# Interface mutations in a nanobody designed against a bleomycin resistance protein

The target was a bleomycin resistance protein from Pseudomonadota: MSESIQFVAATPVLASLDIERSVNFFVSRLGFTKLYAAQGEYGIVSNGAVNIHFWACPDAGIPKATSCRVQVCGIEPLYRRCQTLGIVHPNAPLERKPWGNHEFGILDPDGNLVTFHECVDA

The starting binder was a 125-residue nanobody (VHH): QLQLQESGPGLVKPSETLSLTCTVSGGGLLLPGVFDGWIRQPPGKGLEWIGHINFLGYTRYNPSLENRVTISVDTSKNQFSLKLSSVTAADTAVYYCARKEVIDNGGNVRVKDYRGQGTLVTVSS

Folding the sequences together gives this model.
Amino acid sequence: MSESIQFVAATPVLASLDIERSVNFFVSRLGFTKLYAAQGEYGIVSNGAVNIHFWACPDAGIPKATSCRVQVCGIEPLYRRCQTLGIVHPNAPLERKPWGNHEFGILDPDGNLVTFHECVDA
Amino acid sequence: QLQLQESGPGLVKPSETLSLTCTVSGGGLLLPGVFDGWIRQPPGKGLEWIGHINFLGYTRYNPSLENRVTISVDTSKNQFSLKLSSVTAADTAVYYCARKEVIDNGGNVRVKDYRGQGTLVTVSS
Repeated sequence: MSESIQFVAATPVLASLDIERSVNFFVSRLGFTKLYAAQGEYGIVSNGAVNIHFWACPDAGIPKATSCRVQVCGIEPLYRRCQTLGIVHPNAPLERKPWGNHEFGILDPDGNLVTFHECVDA
Repeated sequence: QLQLQESGPGLVKPSETLSLTCTVSGGGLLLPGVFDGWIRQPPGKGLEWIGHINFLGYTRYNPSLENRVTISVDTSKNQFSLKLSSVTAADTAVYYCARKEVIDNGGNVRVKDYRGQGTLVTVSS
């Protein structure tokens, strides 16, 4: 009765071939803050309620096969920034999907797909 | 409360394999942000990192030792192990098992380091 379960958040742990490079990409290109970076070990970046971790991966195939989705308010200014930086995935431009939300994708330096999607009621 | 305890033979013959086990209590193994591994201190010298294993079982080793080192995990016994092959007198040292935890509490990152008491391993005929 006093026991309840509340799922609060999820933190993607992405595979990285070069921890410093992955962290710096999110910092310089997407405006995240570096919280931790140890080359060959682990990295952590943060922006608002979004935290992303990186583990040092020896297999170049793993990042290319994984993805995550990140909800963002202000998707149009983010998209313009990503277009200017040339990092928008060519097959994932900003589009309104049949379920009503705008979304677009980028590739990080190792090939992880990150899909940004609009806040509900934004 | 997390504790690390080394166990294994204190005397190893030259050319044989040094084998040590670390028993973890008060916590689990193979956890994200957690790195379990080994360091050593030869007599009169500083600490030398040997290697670690991450939550997915991937290892990284000190390049000077990598051809002779294996670190592995036995989750059923809550233990991780070191094997160092082809030992010489230069491998005489106090060996410590160690854990590094990188903890993200909602964007507040803390790093905690844990180390066992250490066990002397002597390489001698």

The site consisted of target strands, bearing nonpolar and aromatic residues (V13, L35, Y36, Y42, I44, W55) alongside polar E41, N51 and H53, and of loops containing Q39, G40, C57 and P58. Initially, CDR1 met target E41 and Y42, CDR2 reached V13, G40, E41, W55 and P58, and CDR3 engaged L35, Y36, E41, I44, N51 and H53.

All structures and effects on binding described here were predicted by computation, and none was measured. Residues are numbered sequentially along each chain, without an antibody numbering scheme. Each step mutated the baseline, the best design up to that point.

## 1. V102F/D104H/G106Q

V102F/D104H/G106Q scored far below the starting design. Binder V102 had rested against target Y36, D104 had hydrogen-bonded to target N51 and H53, and G106 had been peripheral. The mutant could not be placed reliably, so crowding and loss of the carboxylate remained only possible causes.

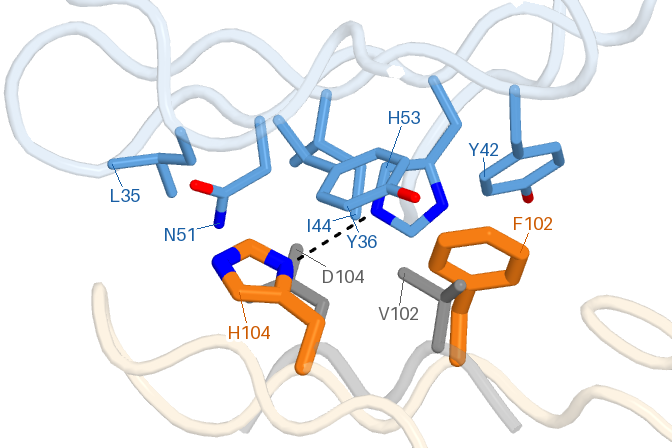
Binder D104H and V102F near target L35, Y36, Y42, I44, N51 and H53, with old side chains gray, new ones orange and target residues blue. Here and below, any dashes link polar atoms that lie close in one sampled model; the text counts only contacts that most of the models share.

## 2. F35P/D104F/G107A

F35P/D104F/G107A was predicted to impair binding. No dependable complex emerged. Phenylalanine could not supply the side-chain hydrogen bonds of binder D104, and proline removed the ring that had lain against target E41 and Y42; either loss may have mattered.

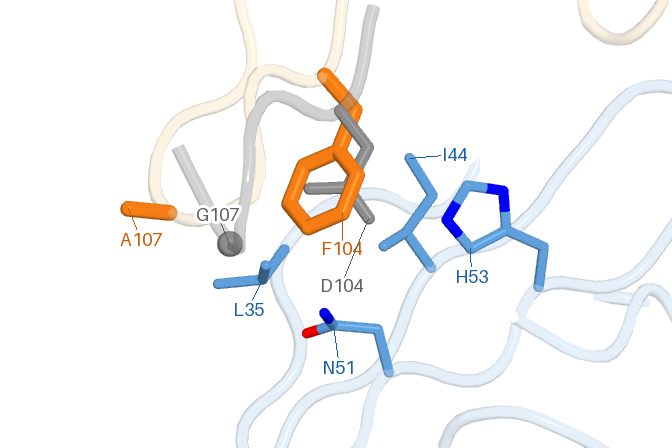
Binder D104F and G107A with target L35, I44, N51 and H53.

## 3. G33L/F55H/G107A

G33L/F55H/G107A outperformed the start in silico and became the baseline. In CDR1, L33 packed against target Y42, which glycine had only grazed. In CDR2, however, H55 gave up the phenylalanine's contacts with target V13 and W55. Binder A107 stayed peripheral, and D104 lost its hydrogen bond to target N51. These contacts did not readily explain the gain.

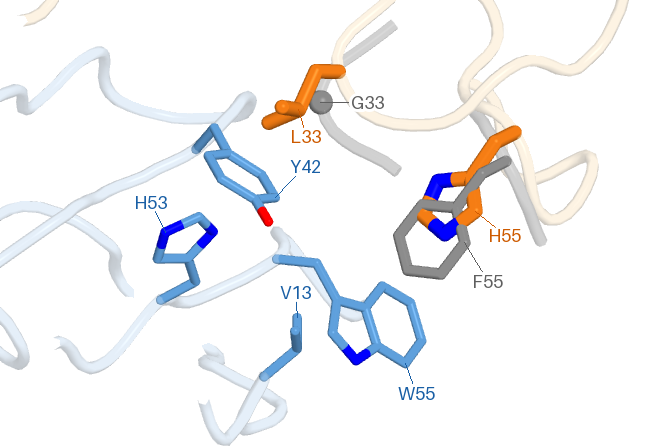
Binder F55H and G33L with target V13, Y42, H53 and W55.

## 4. F35P/H52D/Y58T

With F35P/H52D/Y58T, predicted binding was greatly reduced. Binder H52 had bonded to the target G40 backbone and, like F35, touched target E41; binder Y58 had covered target W55 and P58. Aspartate may have repelled E41 while aromatic packing disappeared, but there was no trustworthy structure to check.

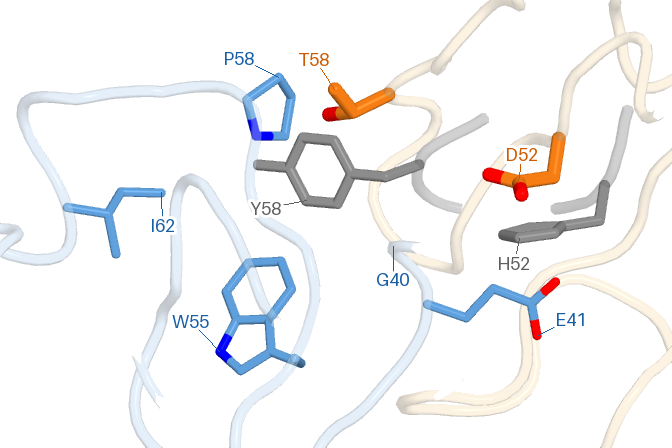
Binder Y58T and H52D with target G40, E41, W55 and P58.

## 5. L33G/L56G/D113Y

L33G/L56G/D113Y was predicted to improve binding and was carried forward. The glycines surrendered most packing against target Y42 and W55, and binder Y113 made no lasting contact. Meanwhile, binder N54 and R60 gained hydrogen bonds to the target backbone at A56 and Q39, respectively. Removing the leucine at binder position 56 may have let CDR2 settle differently.

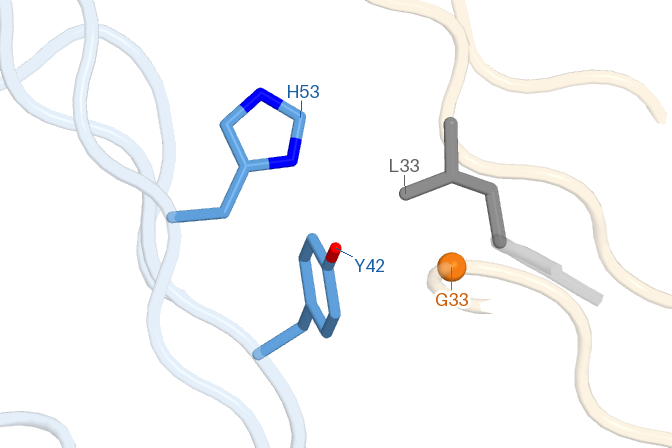
Binder L33G with target Y42 and H53.

## 6. V102I/D104E/A107G

V102I/D104E/A107G, all in CDR3, scored above the baseline and replaced it. Binder I102 kept valine's contacts with target Y36 and Y42, and the restored G107 skimmed the surface. Binder E104 preserved the hydrogen bonds to target N51 and H53 while adding packing against I44. Glutamate's extra methylene plausibly suited this partly nonpolar patch, although its effect was not isolated.

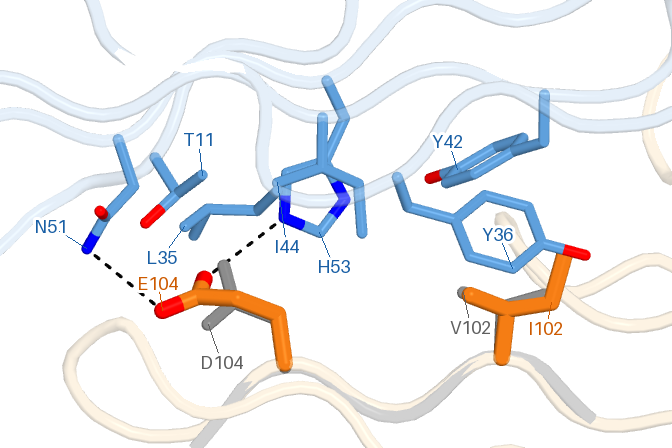
Binder D104E and V102I with target Y36, Y42, I44, N51 and H53.

## 7. F35M/H55M/Y58I

F35M/H55M/Y58I left predicted binding essentially unchanged and was not adopted. Binder M55 added contact with target V13, whereas M35 lost target Y42, and I58 held target P58 but lost W55 and C57. Gains and losses may have cancelled.

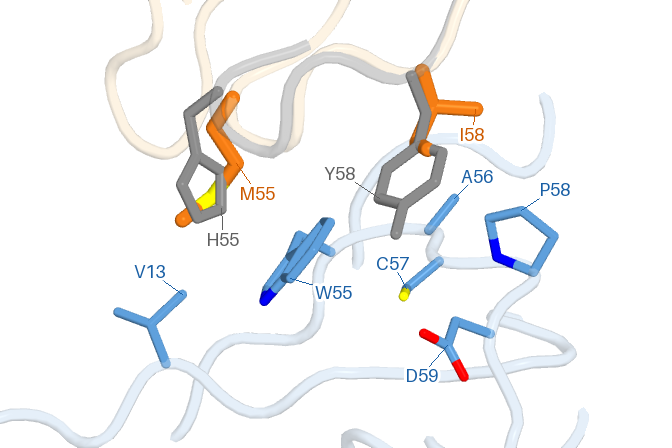
Binder Y58I and H55M with target V13, W55, C57 and P58.

## 8. E104H/V109L/V111Y

E104H/V109L/V111Y underperformed severely in silico. Binder H104 retained a hydrogen bond to target H53 but none to N51. Binder L109 lost target L35 and I44, while both it and Y111 still met target Y36. The acid and the compact valines apparently fitted these strands better as a set.

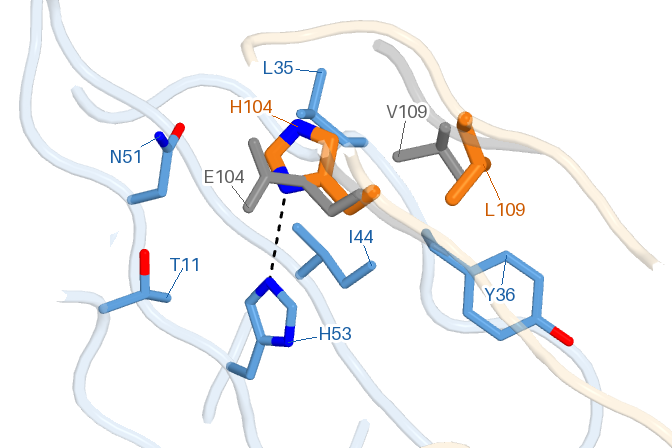
Binder E104H and V109L with target L35, Y36, I44, N51 and H53.

## 9. P32M/G56M/R60S

P32M/G56M/R60S scored below the baseline. The methionines added packing against target Y42 and W55, but binder S60 lost arginine's hydrogen bonds to the target Q39 and G40 backbone and its contact with E41. Serine was probably too short, and the extra nonpolar contact did not appear to compensate.

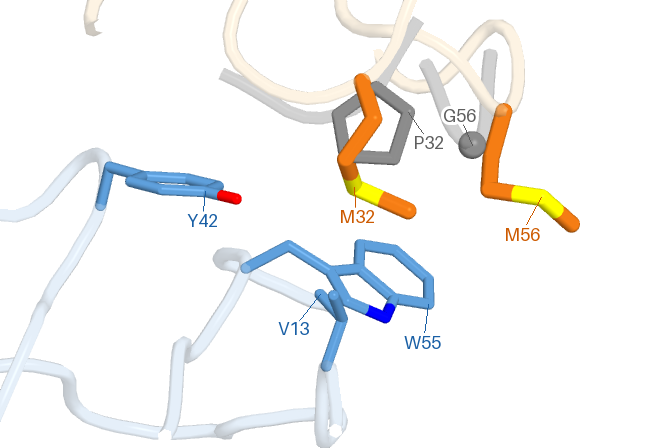
Binder P32M and G56M with target V13, Y42 and W55.

## 10. G33S/I102F/G107I

G33S/I102F/G107I was predicted to impair binding sharply. Binder I102 had fitted against target Y36 and Y42, with both glycines at the interface margin. As in step 1, a design containing F102 yielded no credible placement, suggesting that the ring was too bulky, though other mutations accompanied it each time.

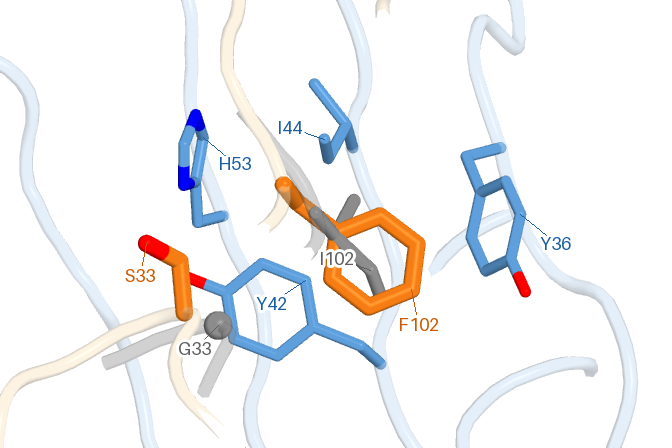
Binder I102F and G33S with target Y36, Y42, I44 and H53.

## 11. P32L/Y58F/R60G

Predicted binding was reduced by P32L/Y58F/R60G. Binder L32 gained target Y42, F58 lost target C57, and G60 abandoned the bonds to the target Q39 and G40 backbone. The parallel with step 9 pointed to a need for a long side chain at binder position 60.

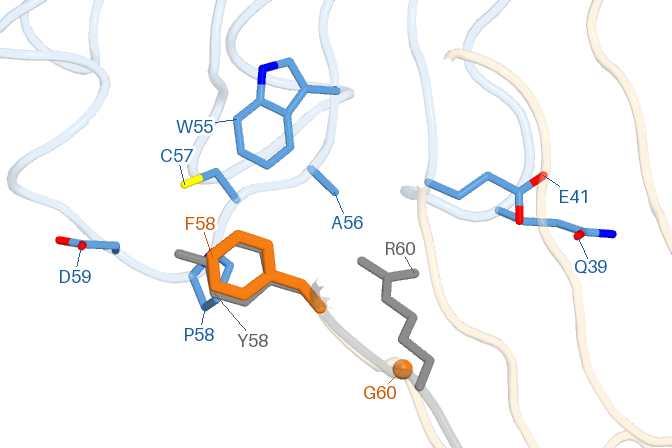
Binder Y58F and R60G with target Q39, E41, W55, C57 and P58.

## 12. G33A/Y58F/E104D

G33A/Y58F/E104D underperformed the baseline in silico. Binder F58 kept tyrosine's contacts, and D104 kept the hydrogen bonds but no longer packed against target N51. Binder A33 met target Y42, while neighbouring P32 lost target V13. Either the shorter acid or a shift in CDR1 could have been responsible.

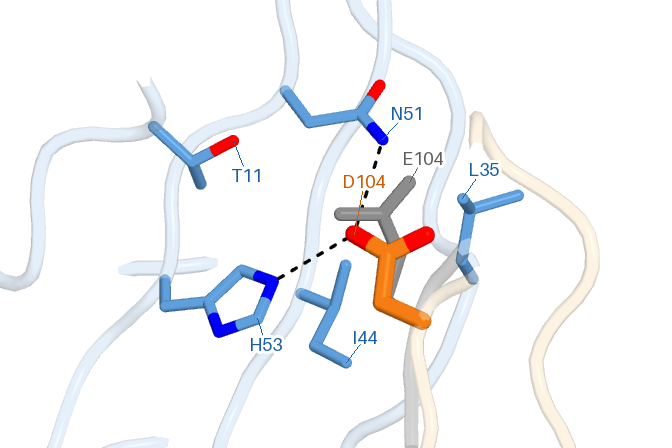
Binder E104D with target I44, N51 and H53.

## 13. G33A/G56L/E104D

G33A/G56L/E104D scored far below the baseline. Binder A33 and D104 behaved as in step 12. Binder L56 regained target W55, but N54 lost its bond to the target A56 backbone and Y58 lost target C57. The larger drop, with G56L in place of Y58F, suggested that leucine disturbed the seating of CDR2.

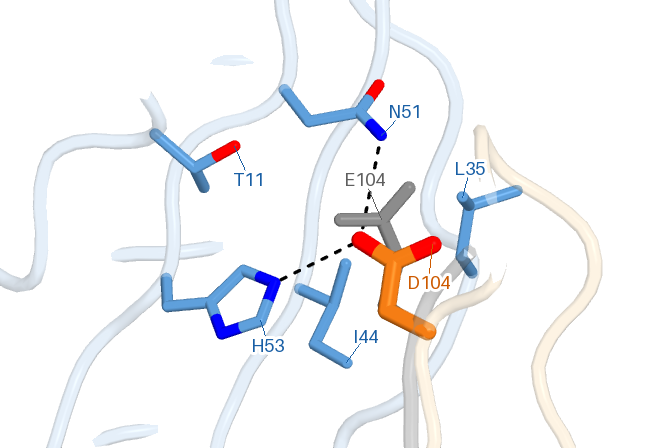
Binder E104D with target T11, L35, I44, N51 and H53.

## 14. Y58K/R60K/E104R

Y58K/R60K/E104R greatly reduced predicted binding. Binder R104 bonded to target N51 but lost H53 and I44. Binder K58 left target W55 and C57, and K60 only brushed target Q39 and E41. Reversing the charge at binder position 104 was a plausible cause, inseparable here from the CDR2 losses.

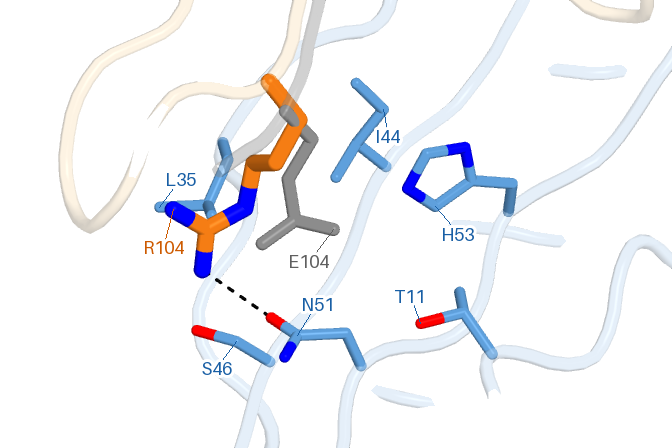
Binder E104R with target L35, I44, N51 and H53.

## 15. V34I/H55F/R60K

After V34I/H55F/R60K, predicted binding was about the same, and the baseline stood. Binder position 34 remained out of steady contact, and F55, like histidine, lay against target W55. Binder K60 exchanged the backbone hydrogen bonds for a salt bridge with target E41, suggesting that lysine could sometimes stand in for arginine.

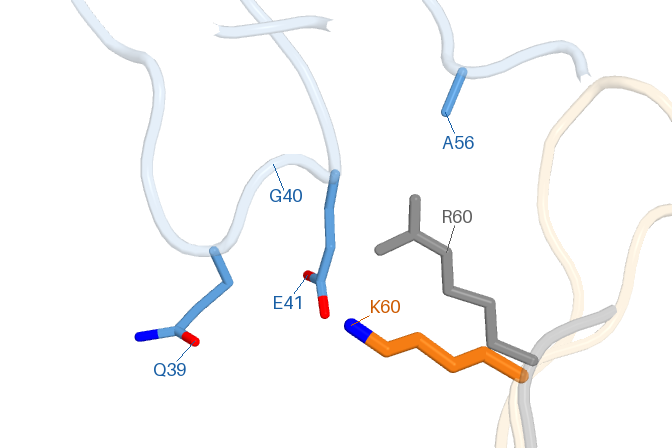
Binder R60K with target Q39, G40, E41 and A56.

## 16. G33M/G56L/G107Q

G33M/G56L/G107Q was predicted to impair binding. Binder M33 reached target Y42 and H53, and Q107 hydrogen-bonded to target S46 and the G48 backbone. Yet binder P32 and H55 lost their packing, and the bond from N54 to target A56 vanished, as it had with L56 in step 13. New contacts seemingly displaced more useful ones.

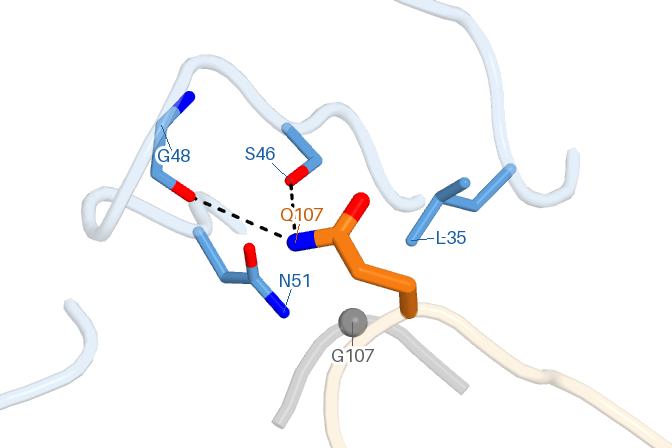
Binder G107Q with target L35, S46, G48 and N51.

## 17. G33L/F35R/R60S

G33L/F35R/R60S underperformed by a wide margin in silico. It removed both the binder ring lying against target E41 and Y42 and the arginine that had held the target Q39 and G40 backbone. The modelled complex was too uncertain to show what mattered most.

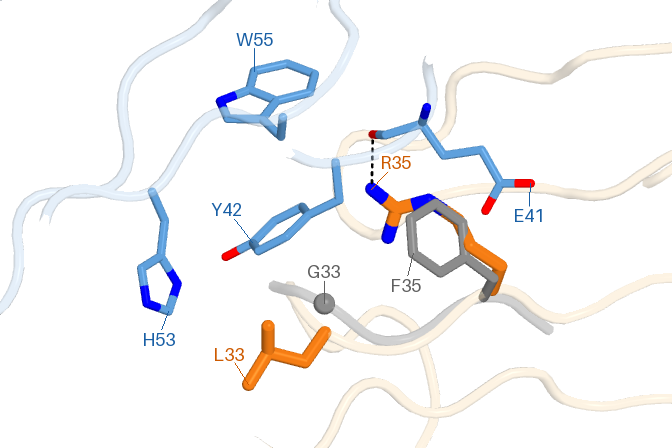
Binder F35R and G33L with target E41, Y42, H53 and W55.

## The final design and the target's preferences

The best design was the baseline from step 6: QLQLQESGPGLVKPSETLSLTCTVSGGGLLLPGVFDGWIRQPPGKGLEWIGHINHGGYTRYNPSLENRVTISVDTSKNQFSLKLSSVTAADTAVYYCARKEIIENGGNVRVKYYRGQGTLVTVSS

It differed from the start by F55H/L56G/V102I/D104E/D113Y and scored far above it, with moderate confidence in the predicted interface.

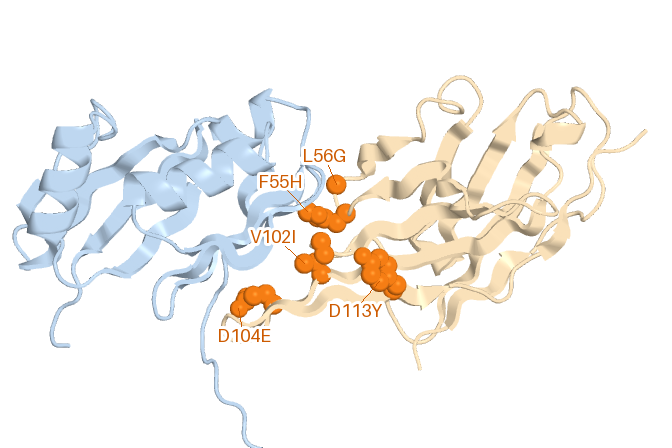
The final complex, with the target pale blue, the binder pale orange and side chains differing from the start as orange spheres.

Because mutations always came in groups, preferences at single positions were inferred. In CDR3, the predictions favored an acid at 104, preferably glutamate, bonding to target N51 and H53 beside I44. They favored modest branched side chains at binder 102, 109 and 111 around target Y36. Binder K100, never mutated, bonded to that tyrosine and formed a salt bridge with target E41.

In CDR2, they favored a long basic residue at 60 facing target Q39 to E41, tyrosine at 58 over target W55, C57 and P58, and glycine at 56, with binder N54 bonded to the target backbone. Binder position 55 appeared tolerant. In CDR1, P32 covered target V13 and F35 covered target E41 and Y42, with methionine tolerated at 35 in one combination.

The predictions disfavored designs with aromatic or basic residues at binder 104, phenylalanine at 102, serine or glycine at 60, proline or arginine at 35, or renewed bulk at 56. Added packing generally did not pay when established hydrogen bonds were lost from the refined interface.